A surface that mixes exposed hydrocarbon with closely spaced charges poses a chemical problem: a binder must cover the greasy parts while giving a partner to each polar group it takes away from water. The target here, a bacterial DUF6194 family protein, presents such a surface, made of a strand edge, a helical face and a highly charged loop. All structures and changes in binding described here are computed, not measured.

Target sequence: MKRGVYVLTVKEKDGDNDKGSMLNRDNVYRVNVGLRKQTFIKKFGYIPERPPAGKIVKMDYDFTVLDTIIPHPVYAWMSWVCVLNPSDKTFEDFKAMIQESYDFAKEKFNRRKK

Starting minibinder: EEEDEDEEEDEEEERIIEEEMEDSEDEEERSSPRRRRRTLRILKRIVRFLRRTTSGLPISERPGSNGNIALVI

Predicted complex (target, then binder):
């Protein structure tokens, strides 16, 4: 059965292939969602190239900053974005992106039924 | 043919995210109980938001390695 289109992920610790946010710091986590390419480009200007394994995208952002909506350090090339330790205010802004990711995921789920 | 390419691209992206869900370091460190509770709290907040504002497909939680958690439909 082909279920399980991802809407959102939460990562609590660094992994071998995703260390760009320094999640091993005390009390740091990252919430990640996938956007439509058009929304990503409108917000960040372009979609970066896929980085080599273990590396981060070449974009001029600090991927370790808290409470700031930024491109995903590894998966921005698939128009994923993230925020570390969002405050209530930033989370309110992030809700629109969470909603978009859900809507996009529903679209992907529906086209599987061919 | 175009629809097949879209579905194939979607499947590849899903596979890539599944690999991220299993992304871990060696066995050196585990999430603290405090960190875990905070993560679960933010997840509950997100799930409540989505269930209030969306209709249709149910949302499931999928755990991964190293304390990773995903919401899937």
């Amino acid at each position: 059965m082909k279920r399980g289109v991802y809407v959102l992920t939460v990562k609590e610790k660094d992994g071998d292939n995703d260390k760009g946010s320094m999640l091993n710091r005390d009390n740091v986590y990252r919430v990640n969602v996938g956007l439509r390419k058009q929304t990503f480009i409108k917000k960040f200007g372009y979609i970066p190239e896929r980085p080599p394994a273990g590396k981060i995208v070449k974009m001029d952002y600090d991927f370790t900053v808290l409470d700031t909506i930024i491109p995903h350090p590894v998966y921005a090339w698939m128009s994923w974005v993230c925020v570390l330790n969002p405050s209530d205010k930033t989370f309110e802004d992030f809700k629109a992106m969470i909603q978009e990711s859900y809507d996009f995921a529903k679209e992907k789920f529906n086209r599987r039924k061919k | 043919e175009e629809e097949d390419e879209d579905e194939e691209e979607d499947e590849e992206e899903e596979r890539i995210i599944e690999e991220e869900m299993e992304d871990s370091e060696d066995e050196e460190e585990r999430s603290s109980p405090r960190r875990r509770r905070r993560t679960l709290r933010i997840l509950k907040r997100i799930v409540r938001f989505l269930r209030r504002t969306t209709s249709g497909l149910p949302i499931s939680e999928r755990p991964g390695s190293n304390g990773n958690i995903a919401l899937v439909i």

The binder meets the target with two helices, their adjoining loops and a terminal strand. Each trial applies a set of swaps to the running best, initially this starting design.

Our model suggests that D23S/R34T hinders recognition of the target. In the binder's loop, D23 pairs with target K11 and hydrogen-bonds to the backbone of target D16, N17 and D18, while R34, in the second helix, pairs with target D26. Neither neutral replacement holds a lasting contact, so either loss could be responsible.

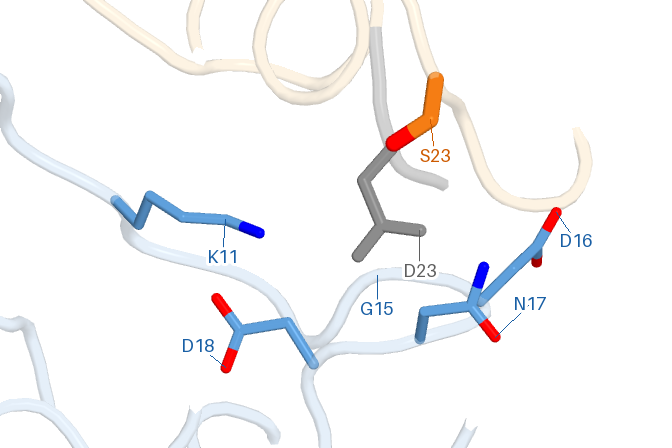
D23S, with the old side chain gray, the new one orange, and target K11, D16, N17 and D18 blue. In every panel, a dashed line is a polar contact in that particular model; the description keeps to bonds found in a majority of the models.

D10Q/R45K/A70Y leaves the design a much weaker binder in prediction. In the first helix, Q10 reduces a salt bridge with target R111 to a hydrogen bond, whereas binder K45 preserves the bridge to target D88. On the terminal strand, Y70 reaches target T9 as well as Y6. Lost charge or added bulk may be the cost.

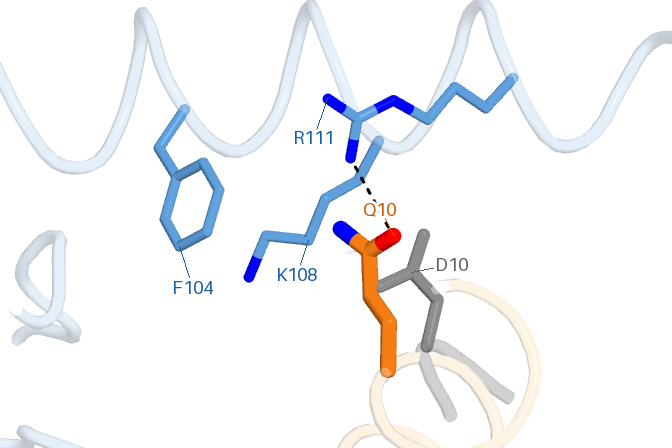
D10Q beside target F104, K108 and R111.

The S24V/R35K/I73V mutant should, by prediction, bind about as the running best does, and is not kept. In the second helix, K35 retains arginine's bonds to the backbone of target E12 and R25 and adds L23 and V28. However, binder V24 loses a backbone bond to target D16, and V73 withdraws from target V7 and K106. Gains and losses may cancel.

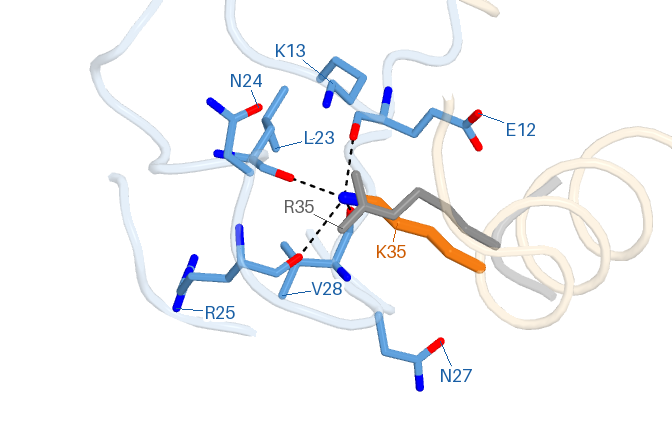
R35K among target E12, L23, R25 and V28.

The E20A/V72S variant is predicted to be a far worse binder than the running best. E20, in the first helix, forms salt bridges with target K11 and R30 and a hydrogen bond with Y75; alanine merely rests against that ring. On the binder's strand, S72 gives up target V5. Both polar and nonpolar losses plausibly contribute.

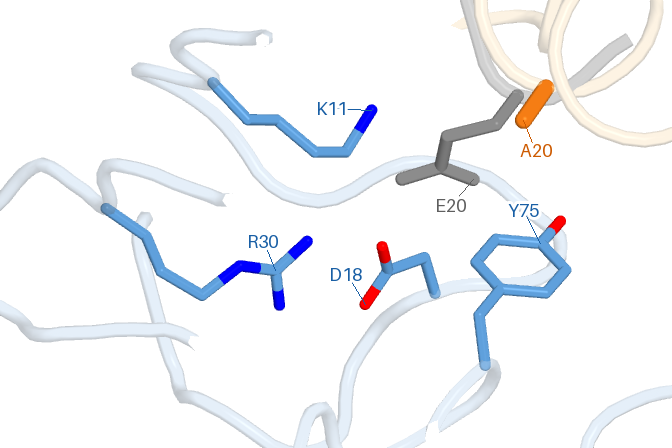
E20A beside target K11, R30 and Y75.

With D23M/R36T/G67R, modelled affinity will probably decrease sharply. Binder T36 gains a hydrogen bond and R67 a salt bridge, both with target E12. Methionine, however, only leans on target D16, lacking the carboxylate that held K11 and the loop backbone. Together with the first trial, this suggests that binder D23 is worth keeping.

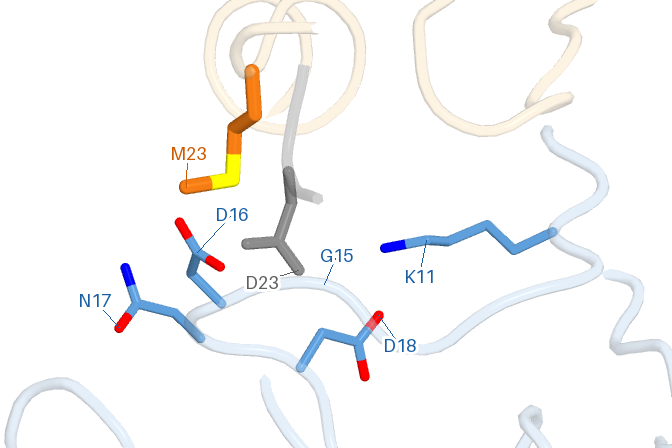
D23M beside target K11 and the loop from G15 to D18.

Our model suggests that E7R/E20R/S24N greatly hinders recognition. Binder R20 still bonds to target Y75, but forfeits the salt bridges and brings positive charge near target R50. Binder N24 loses the backbone bond to target D16, and position 7 stays peripheral. Charge reversal at 20 is a likely contributor.

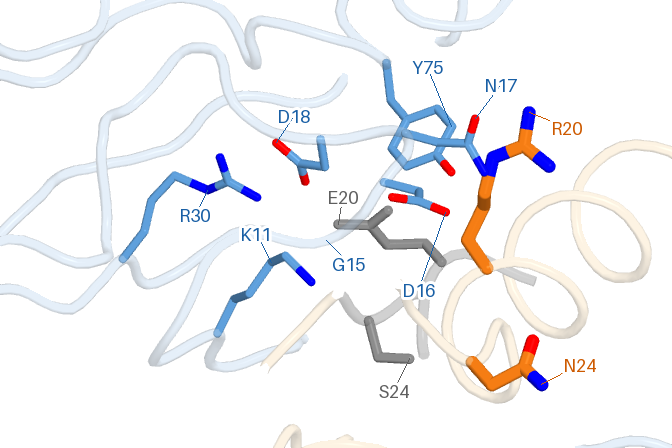
E20R and S24N near target K11, D16, R30 and Y75.

E20Q/L43F is predicted to leave the design a weaker binder. Glutamine hydrogen-bonds to target D18 and Y75, but an amide cannot balance the charges of target K11 and R30. In the second helix, position 43 shifts its packing from target V10 to L8, so the missing charge is only one possible cause.

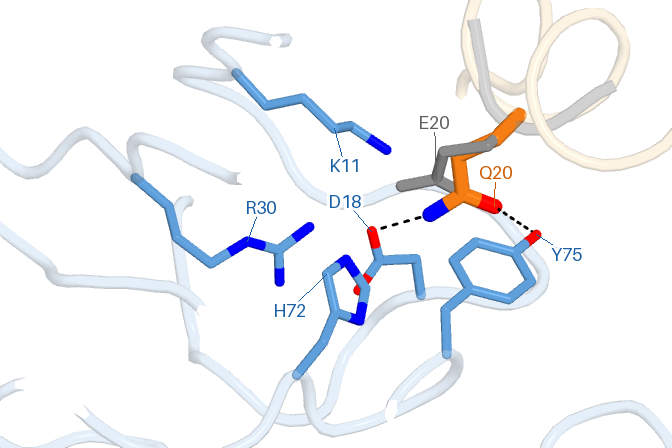
E20Q among target K11, D18, R30 and Y75.

The I17W/I59E/L71Y mutant is expected to bind far less avidly than the running best. In the first helix, W17 reaches target T9 and Y75 but leaves M78. Binder E59 abandons target Y102, and Y71 keeps its strand pairing while its side chain moves from target L8 to V7 and Y102. The original aliphatic residues may fit these nonpolar patches better.

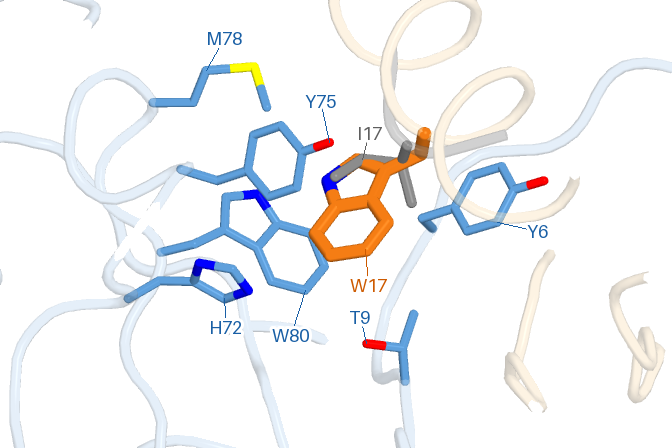
I17W among target Y6, T9, Y75, M78 and W80.

The A70L/V72M variant is computed to be a far worse binder than the running best. Both strand positions still touch target Y6, while M72 trades target V5 for G4. Nearby, binder M21 loses target Y6, so the larger side chains may crowd that tyrosine, though the contacts hardly explain so large a drop.

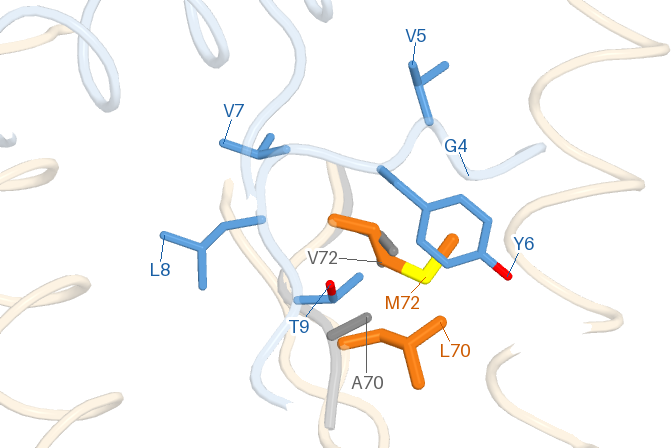
V72M and A70L along target G4 to T9.

With E29D/R35K, predicted affinity increases, and this becomes the running best. The shorter D29 gives up a loop salt bridge to target K13. Lysine again bonds to the backbone of target E12, L23, R25 and V28, without arginine's close approach to the positive K13. Its compact ammonium group probably suits this cluster of carbonyls, although neither swap is tested alone.

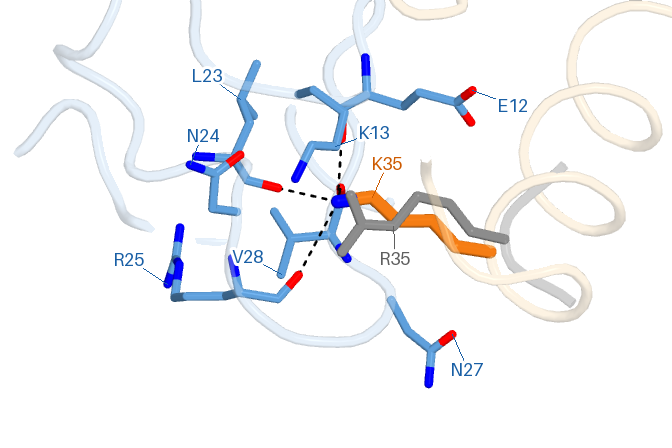
R35K with target E12, K13, L23, R25 and V28.

Our model suggests that E20D/E28G/I73V enhances recognition, and all three swaps are carried forward. Binder D20 keeps target K11 and Y75, losing R30 but no longer pressing against the nearby acid D18. Binder G28 only grazes target K13, and V73 keeps its backbone bond to target V5 while packing on Y102 and A105. The contacts do not reveal which swap helps.

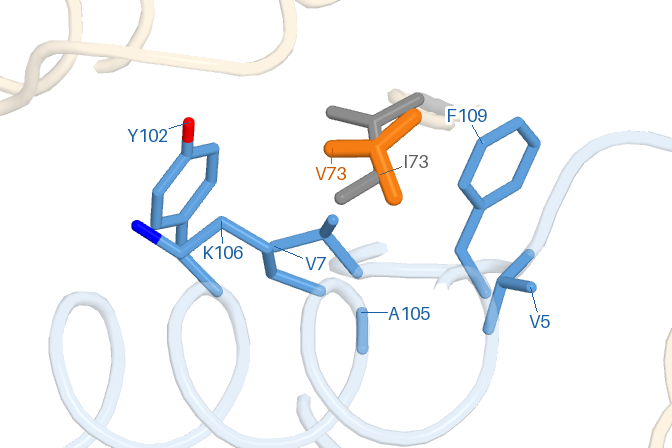
I73V beside target V5, V7, Y102, A105 and K106.

S31D/N66W leaves the design a much weaker binder in the model. Binder S31 hydrogen-bonds to target E12; aspartate loses that contact, perhaps through repulsion between acids. In another binder loop, W66 still lies against target K13 but lacks asparagine's bond to the D14 backbone.

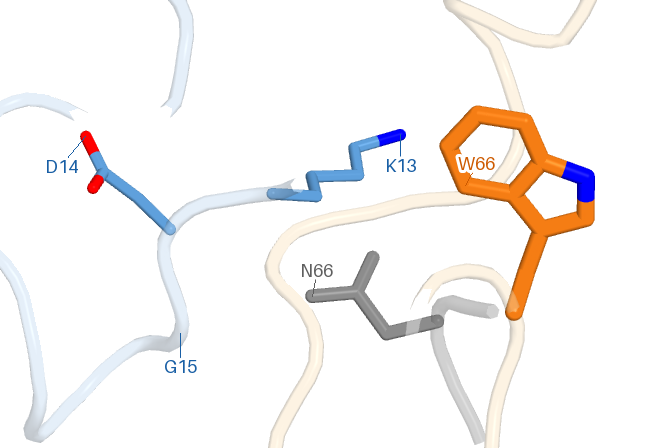
N66W beside target K13, D14 and G15.

The I46N/F49L/L71E mutant should, by computation, bind far less avidly than the running best. In the second helix, N46 puts an amide against nonpolar target L8, F91 and I98, and L49 slips from target I98 to F91. Binder E71 loses its backbone pairing with target V7 and L8. Polar groups probably suit this greasy region poorly.

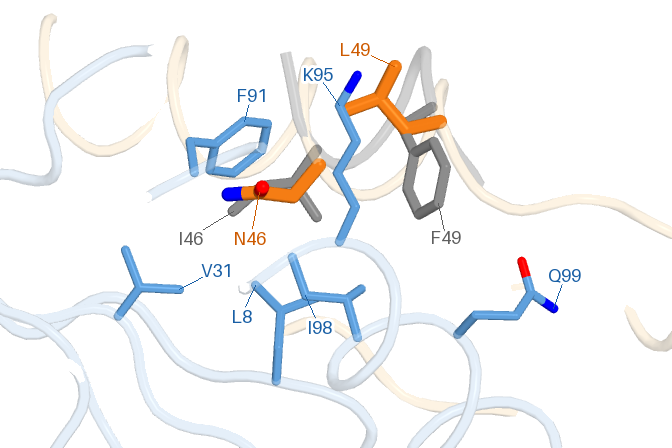
I46N and F49L among target L8, F91, K95 and I98.

The E13A/D20E/G28Q variant is predicted to be a far worse binder than the running best. In the first helix, A13 nearly loses target M78, while E20 retains target K11 and Y75 but presses on D18 again. Binder Q28 finds no lasting partner. Lost packing or reduced loop flexibility could matter, but the cause is unresolved.

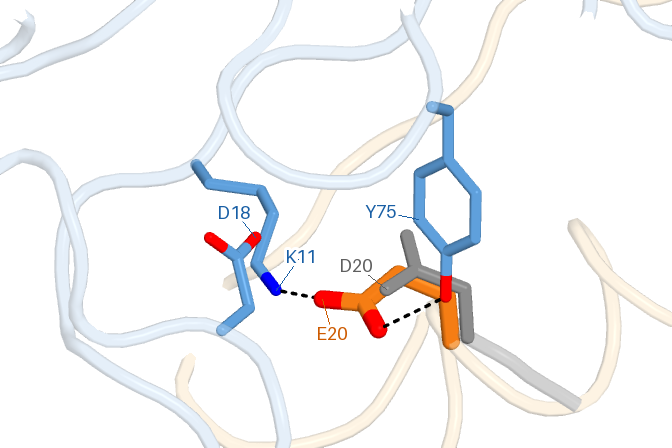
D20E beside target K11, D18 and Y75.

With K35F/I69L, affinity is expected to decrease. Phenylalanine's ring cannot donate lysine's hydrogen bonds to the target backbone and only brushes target E12. Because binder L69 preserves its strand pairing with target V10, the missing ammonium group is the likelier cause.

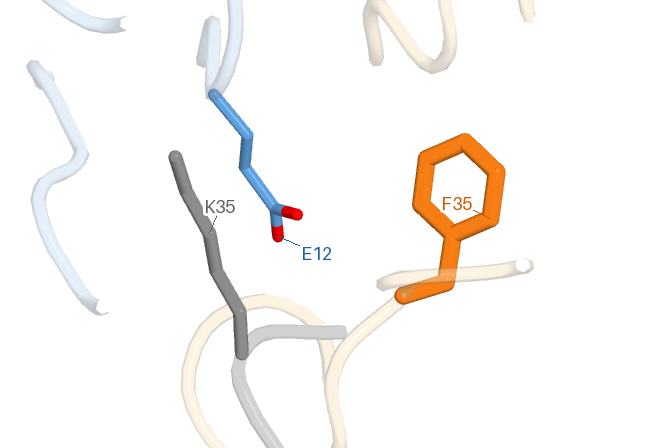
K35F near target E12, with the old binder laid onto the new pose.

Our model suggests that E7K/L71E hinders recognition. Binder position 7 exchanges a bond to the backbone of target K113 for contact with R111. Binder E71 again loses its pairing with target V7 and L8 and touches G4 instead, a recurrence suggesting that glutamate here unseats the strand.

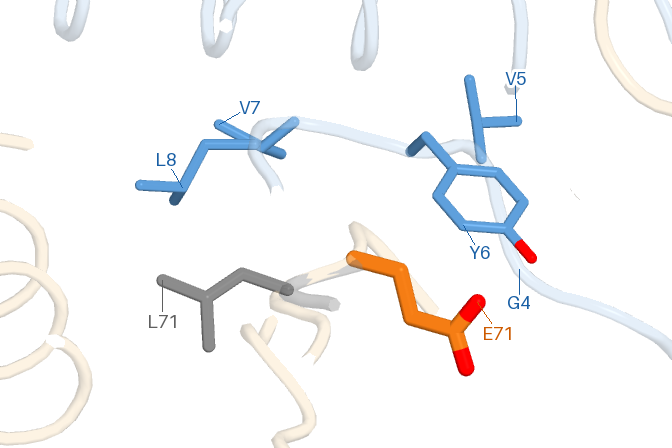
L71E along target G4 to L8.

D20I/R36K/I69M is predicted to leave the design a far weaker binder. Binder K36 preserves a salt bridge with target E12, and M69 the backbone bond with target V10. I20 still touches target Y75, but can neither hydrogen-bond to it nor pair with K11, making the lost acid the leading explanation.

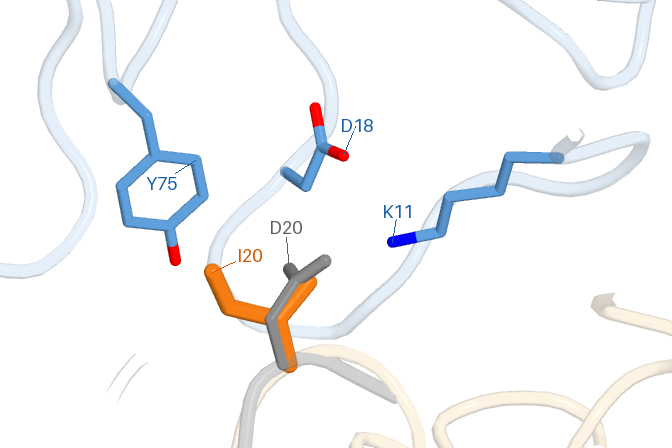
D20I beside target K11, D18 and Y75.

The best design overall carries E20D/E28G/E29D/R35K/I73V: EEEDEDEEEDEEEERIIEEDMEDSEDEGDRSSPRKRRRTLRILKRIVRFLRRTTSGLPISERPGSNGNIALVV

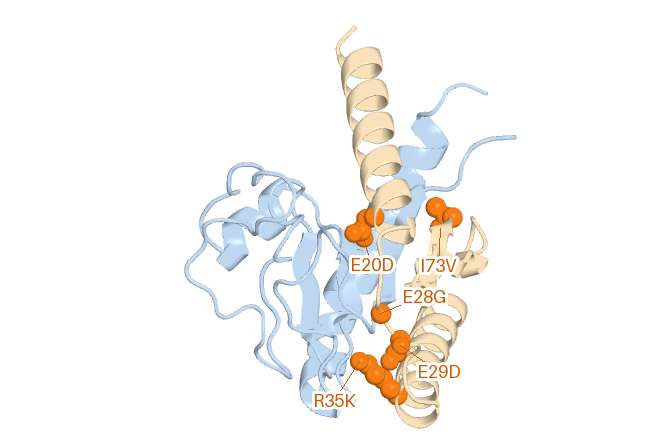
The final complex, with the target pale blue, the binder pale orange and the changed side chains as orange spheres.

The predictions favor a binder with well-placed polar anchors: an acid at 20, aspartate in the best design, for target K11 and Y75; aspartate at 23 for the backbone around target D16 and N17; and lysine at 35 for the carbonyls of target E12, L23, R25 and V28. Small, neutral hydrogen-bonding residues appear to suit binder positions 31 and 66.

They also favor nonpolar residues between these anchors. Binder I17 lies against target Y6, M78 and W80, binder I46, F49 and I59 cover the helical face, and binder L71 and V73 pair with the target's strand edge. Since the swaps come in groups, each preference remains an inference. On that evidence, avoid removing or reversing the anchoring charges, placing polar side chains at binder positions 46, 59 or 71, and adding bulk at binder positions 17, 70 or 72.